A minibinder for a YbaB/EbfC family protein

The target was a YbaB/EbfC DNA-binding family protein from Actinocatenispora.

Target sequence: MPATTDHERAAGAPPREIDETWIEEAVTHYRQLERRRAELADRVAHADVTIRSGDGLVEIVVGADGAFHDVRIADAALRTLTARDLSRTVLGACQQARTAADWARQKLAEQEFGTEPFGPRG

Starting binder: SEENFEDAIELIPFLNLVIKALKKFIKKSKKEVDSSDLSEEERKEAKKELIKKIYEVIQDFAEEMADNNSEAKVAVYKLIKAFKKIIEKFEK

Co-folded model of the target and the binder:
Amino acid sequence: MPATTDHERAAGAPPREIDETWIEEAVTHYRQLERRRAELADRVAHADVTIRSGDGLVEIVVGADGAFHDVRIADAALRTLTARDLSRTVLGACQQARTAADWARQKLAEQEFGTEPFGPRG
Amino acid sequence: SEENFEDAIELIPFLNLVIKALKKFIKKSKKEVDSSDLSEEERKEAKKELIKKIYEVIQDFAEEMADNNSEAKVAVYKLIKAFKKIIEKFEK
Repeated sequence: MPATTDHERAAGAPPREIDETWIEEAVTHYRQLERRRAELADRVAHADVTIRSGDGLVEIVVGADGAFHDVRIADAALRTLTARDLSRTVLGACQQARTAADWARQKLAEQEFGTEPFGPRG
Repeated sequence: SEENFEDAIELIPFLNLVIKALKKFIKKSKKEVDSSDLSEEERKEAKKELIKKIYEVIQDFAEEMADNNSEAKVAVYKLIKAFKKIIEKFEK
């Protein structure tokens, strides 16, 4: 069973020659790493964040991957704000949504790989 | 100017969602006006005011996008033309 050999690379053993068992262990570890990376990418692609403008009249739903999914504008915004104010509110919320998506992606990466996936101060 | 082509590409899908939200509001407002106690003249004026404001919002978006990317400008212009036909039906 190649999996048993993989789990017994204990400290103190001399460097092993590259053979079929070593290669199988390396492929297994690589596949495990790729599966974890794919799981993170999937969670990022399915994690949604809702951003509300400061006045609460505009909501934007964005994925942690940066994809916009929805824009909601309250009826009150359309009745009470000028066109210029509404346009600025919506565009400001767009920028906030980009920032929130980056934050959400970072938090998901921290859950998968630990607190500092990009470095101690990243 | 062309500050970032990739930023402009991301904003095109966002603009489509904004246009979709505005379309929903127009349909809702038309139903409210048509079912109201308003006179025919008052209904016509209410629809005209609604259309004017929505058109101004879309024009403000078009101006902002045009400053950043010519491809976004073309996409926004096409959406405005399609939206304008929808608005004209509400006015009639």

All structures and outcomes below were computed, and none was confirmed by experiment.

Candidate 1. Predicted binding verdict for F14->N + E64->Q in the binder: much worse, with no reliable placement on the target. In the starting design, F14 on the binder's first helix lay against target I60, F68, V71, V90 and C94, while E64 on the second helix touched target L91. A small, polar asparagine suits such a hydrophobic patch poorly, making it the likelier cause, although the substitutions were not separated. The starting design remained the current lead.

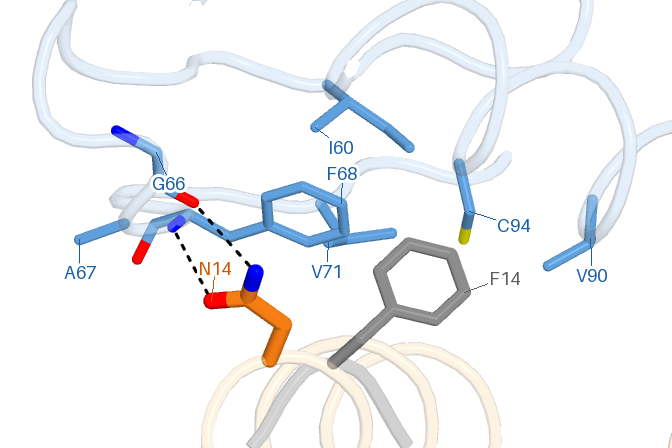
F14->N beside target I60, F68, V71, V90 and C94, with the old side chain gray, the new one orange and target residues blue. In every panel, a dashed line is a polar contact in that particular model; a bond that most other predictions lack is treated as absent in the text.

Candidate 2. There was reason to expect that A21->L + M65->K made binding much weaker, and the pair was dropped. Binder A21, in the first helix, had rested on target I73, and M65, in the second, had grazed target L91. Leucine may have crowded the target's strand, or lysine may have brought charge to a nonpolar surface. With no trustworthy model of the complex, neither explanation could be checked.

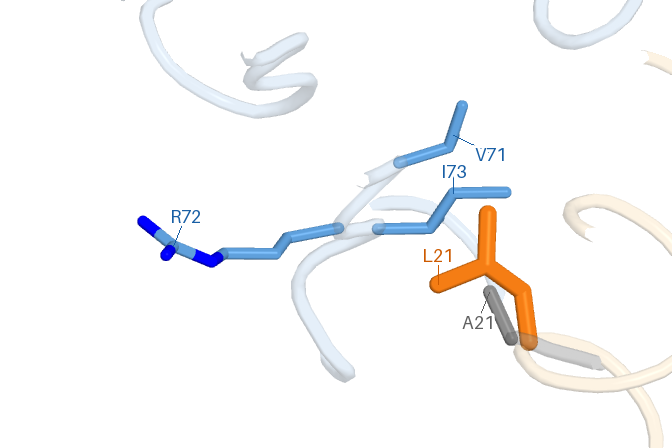
A21->L overlaid on the earlier design's pose, beside target V71, R72 and I73.

Candidate 3. With N4->L + F25->A, predicted affinity increased, and this became the current lead. In the binder's opening loop, N4 had made no consistent contact, whereas leucine lay against target C94 and Q95 and hydrogen-bonded through its backbone to target R98. In the first helix, A25 kept the phenylalanine's contact with target L78 but not D75. Binder F5 also settled onto target F68 and C94, while binder D7 lost its salt bridge to R98. A hydrophobic anchor for the loop plausibly helped, though removing the ring may have contributed too.

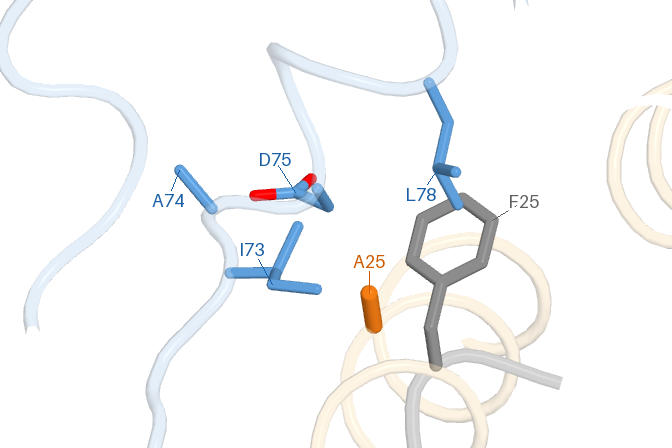
F25->A beside target I73, A74, D75 and L78.

Candidate 4. Binding with I54->V + E63->S was predicted to hold, leaving the current lead in place. Both positions lie in the binder's second helix. The shorter valine still reached target L78, as isoleucine had, and neither glutamate nor serine at 63 engaged the target consistently.

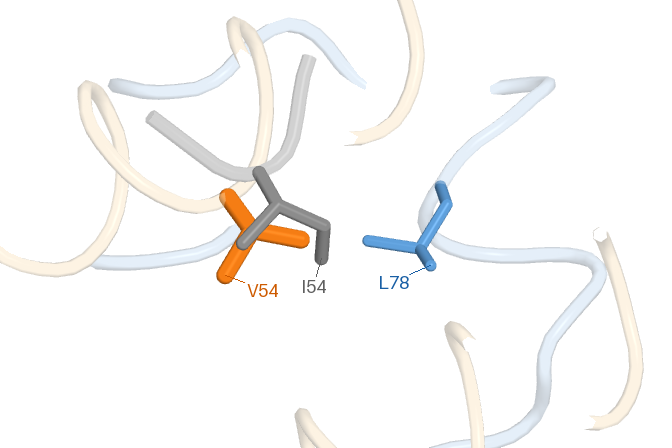
I54->V beside target L78.

Candidate 5. The computed verdict on I54->A + D60->Y was steady binding, and neither was kept. Alanine at binder position 54 no longer reached target L78. Further along the helix, tyrosine replaced the aspartate's hydrogen bond to the target R84 backbone with packing against A83 and R84. Either these contacts mattered little or the gains and losses cancelled.

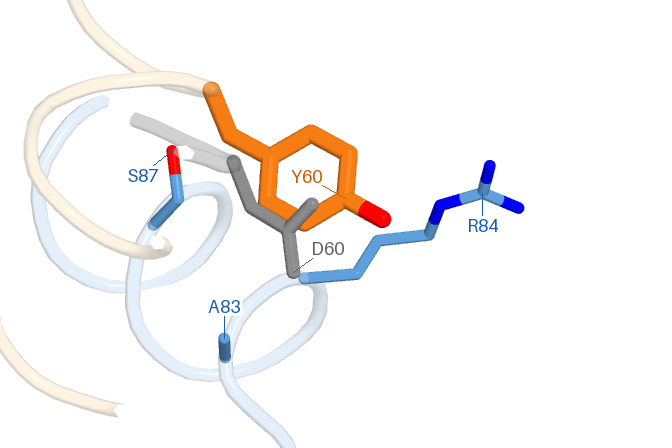
D60->Y beside target A83, R84 and S87.

Candidate 6. F14->M + K28->R was expected to weaken binding greatly, so the current lead stood. The flexible methionine kept target F68 and C94 but lost I60, V71 and V90. Later in the binder's first helix, arginine still touched target D75 but lacked the lysine's salt bridge, showing that preserving a charge need not preserve its pairing. Binder F5 also left target F68. Any of these losses could have contributed.

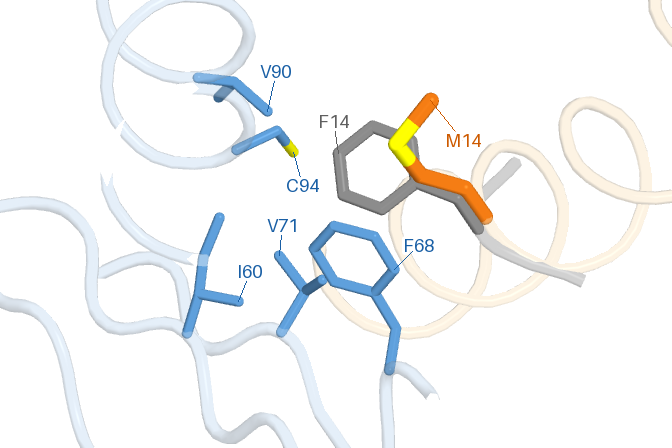
F14->M beside target I60, F68, V71, V90 and C94.

Candidate 7. Following P13->H + F61->L, modelled affinity rose, and both were carried forward. Binder P13 had no stable target contact, whereas histidine hydrogen-bonded to the backbone of target F68. Unlike proline, it can donate hydrogen bonds, and it may also have eased the first helix. In the second helix, L61 kept the phenylalanine's contacts with target S87 and V90 but gave up L91. The new bond offered a plausible explanation, but the leucine's share was unknown.

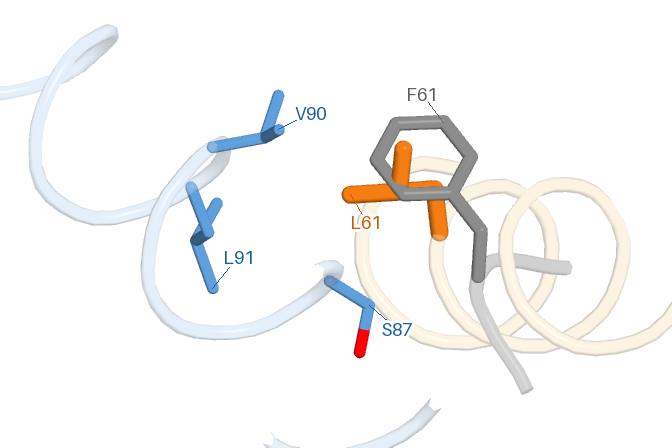
F61->L beside target S87, V90 and L91.

Candidate 8. Binding with V57->A + A75->K was predicted to improve, giving a new current lead. Binder A57 retained target A83 and L86 while releasing S87. Position 75, in the binder's third helix, had no lasting target contact before or after. Binder K53 gained contact with target T82, M65 reached target C94, and the L61 backbone hydrogen-bonded to target S87. The smaller alanine may have let the second helix seat better, although an indirect effect of the lysine could not be excluded.

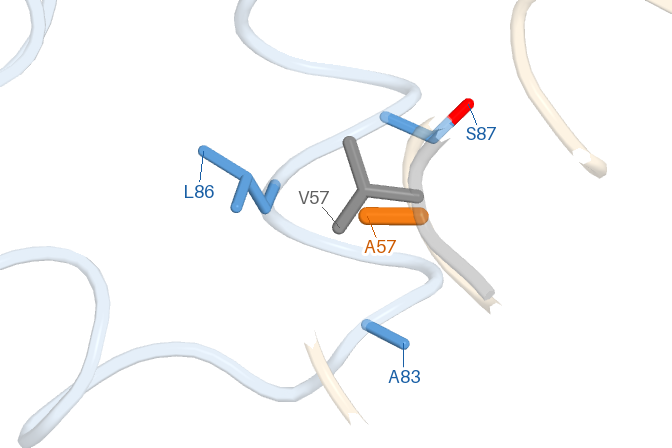
V57->A beside target A83, L86 and S87.

Candidate 9. For E32->K + I54->A, the predicted verdict was no real change, and the current lead stayed. Binder E32, late in the first helix, had formed a salt bridge with target R79 while sitting near the like-charged target D75. Lysine paired with D75 instead, apparently trading one partner for another. Binder A54 only brushed target L78, again suggesting that this position needed little bulk.

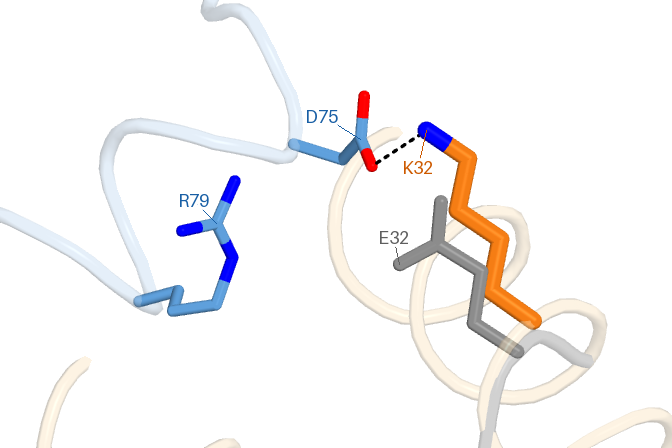
E32->K beside target D75 and R79.

Candidate 10. There was reason to expect that S36->T + M65->L left binding neither stronger nor weaker, and neither was adopted. Binder loop position 36 made no regular target contact with either residue. M65 had lain against target L91 and C94, whereas leucine merely skimmed L91, so that packing seemed dispensable here.

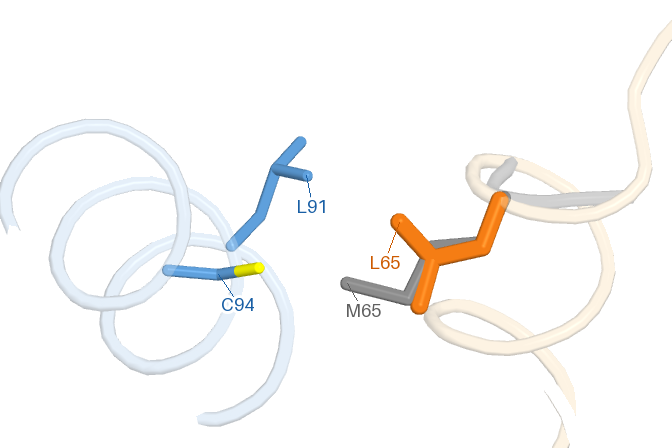
M65->L beside target L91 and C94.

Candidate 11. With F5->Y + A57->P, predicted affinity fell sharply, and the pair was discarded. Tyrosine lost the hold that binder F5 had on target F68 and C94, perhaps because its hydroxyl was awkward to bury. Binder L4 and E10 also lost their bonds to target R98, although binder D7 regained its salt bridge. P57 touched target L86 and S87 instead of A83 and L86, and proline tends to distort helices. Either substitution could have done the damage.

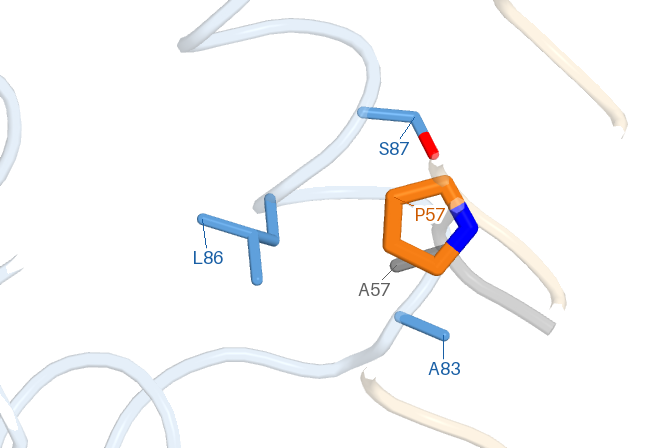
A57->P beside target A83, L86 and S87.

Candidate 12. Binding with F14->M + M65->W held in the prediction, and the current lead was retained. This time binder M14 kept target I60, F68, V71 and C94, losing only V90, which the large tryptophan at 65 covered along with L91 and C94. Tryptophan may have compensated, but the rest of the binder also differed from candidate 6. Methionine at 14 was therefore tolerable in at least one setting.

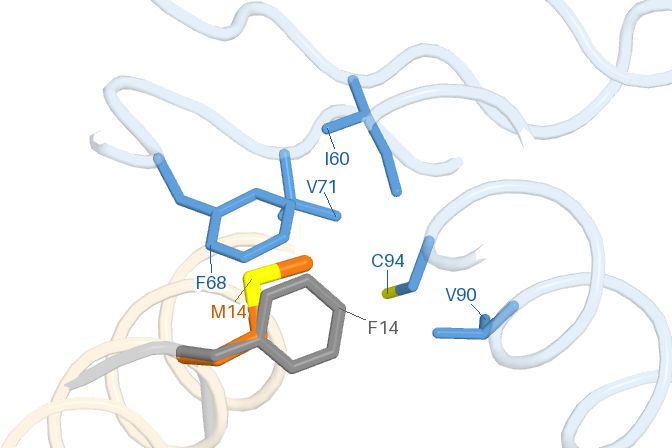
F14->M beside target I60, F68, V71, V90 and C94.

Candidate 13. The modelled verdict on A21->D + E64->A was steady binding, so neither was carried forward. Binder D21 still lay on target V71 and R72, and replaced alanine's packing on I73 with a hydrogen bond to its backbone. That bond may have offset the lost contacts between binder A25 and target D75 and L78. Binder position 64 only grazed the target with either residue. Position 21 thus accepted something larger than alanine, at least when it could bond to the strand.

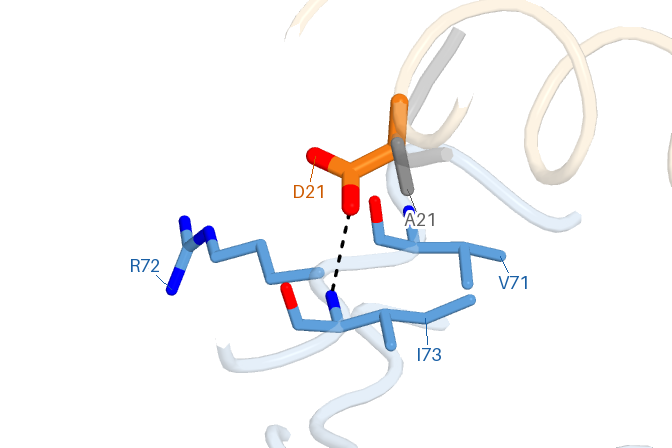
A21->D beside target V71, R72 and I73.

Candidate 14. L50->D + L61->Y was expected to make binding far weaker, and the current lead stood. In the binder's second helix, L50 had packed against target L78, which the charged aspartate scarcely reached. Y61 still met target V90 and L91 but lost the backbone bond to S87, and binder K53 left target T82 and A83. Charge beside a leucine, or a bulky ring displacing the helix, could each explain the decline.

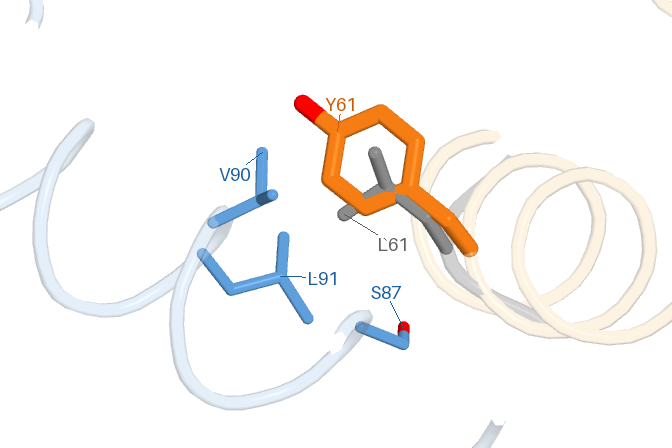
L61->Y beside target S87, V90 and L91.

Candidate 15. Following L17->S + D60->Y, computed affinity decreased, and both were set aside. Binder L17, in the first helix, had spanned target F68, H69, D70 and V71. The small, polar serine kept only V71, and binder H13 lost its bond to F68. Y60 exchanged the aspartate's hydrogen bond to target S87 for packing on A83 and R84. Since that tyrosine had been tolerated in candidate 5, serine was the stronger suspect.

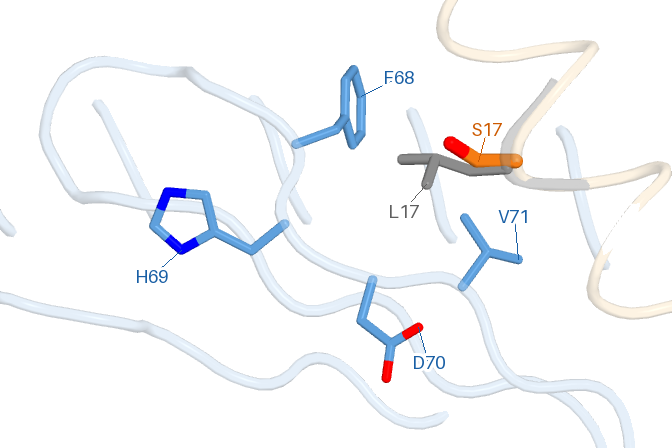
L17->S beside target F68, H69, D70 and V71.

Candidate 16. Binding with I54->L + L61->D was predicted to worsen greatly, and the pair was not kept. Binder L54 lost target L78, but alanine there had done so without evident cost. D61 hydrogen-bonded to target S87 while abandoning V90 and L91, and binder A57 and D60 lost target L86 and S87, respectively. Placing a charge against this hydrophobic helix face was probably the main problem.

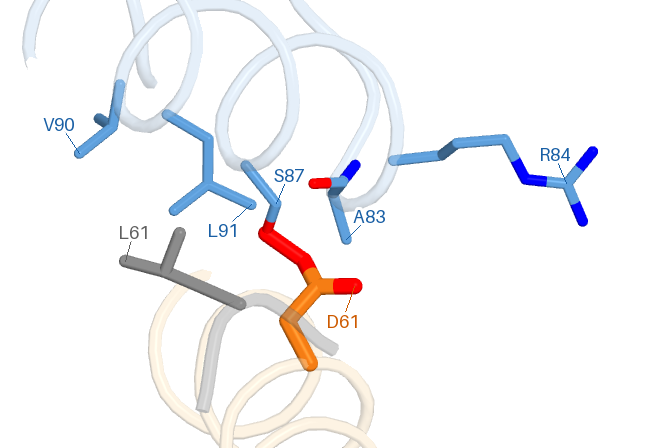
L61->D beside target A83, R84, S87, V90 and L91.

The best design overall was candidate 8, carrying N4->L + P13->H + F25->A + V57->A + F61->L + A75->K. Its modelled interface was confident, and its predicted binding was far better than that of the starting design.

Final binder: SEELFEDAIELIHFLNLVIKALKKAIKKSKKEVDSSDLSEEERKEAKKELIKKIYEAIQDLAEEMADNNSEAKVKVYKLIKAFKKIIEKFEK

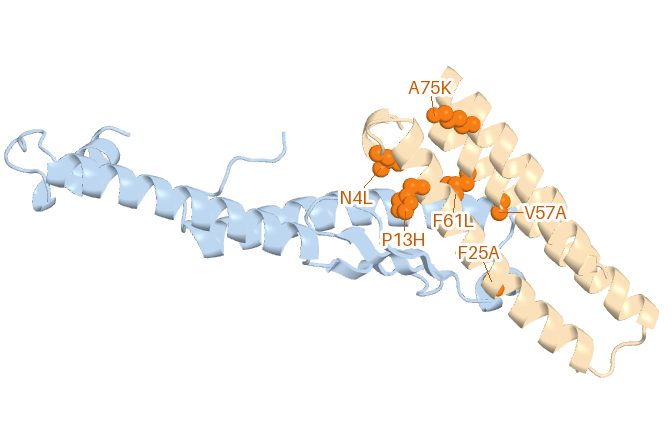
The final complex, with the target pale blue, the binder pale orange and side chains that differ from the start as orange spheres.

Although paired substitutions left individual contributions uncertain, the predictions favored a hydrophobic centre. Binder F14 filled the patch of target I60, F68, V71, V90 and C94, with L17 along the adjoining strand and L4 and F5 anchoring the loop near target C94. The second helix did well with leucine at 50 against target L78, alanine at 57 against A83 and L86, and leucine at 61 against V90 and L91. Around these, the favored design had small residues at 21 and 25, H13 bonded to the target F68 backbone, K53 bonded to the target L78 and L81 backbones, and E10 and K28 paired with target R98 and D75. Binder positions 32, 36, 54, 60, 63 and 64 appeared more forgiving.

The predictions argued against small polar or charged residues at binder positions 14, 17, 50 and 61, and against proline within the second helix. Tyrosine at 5 or 61, leucine at 21, arginine at 28 and lysine at 65 also warranted caution, since each appeared only in a pair with much weaker predicted binding.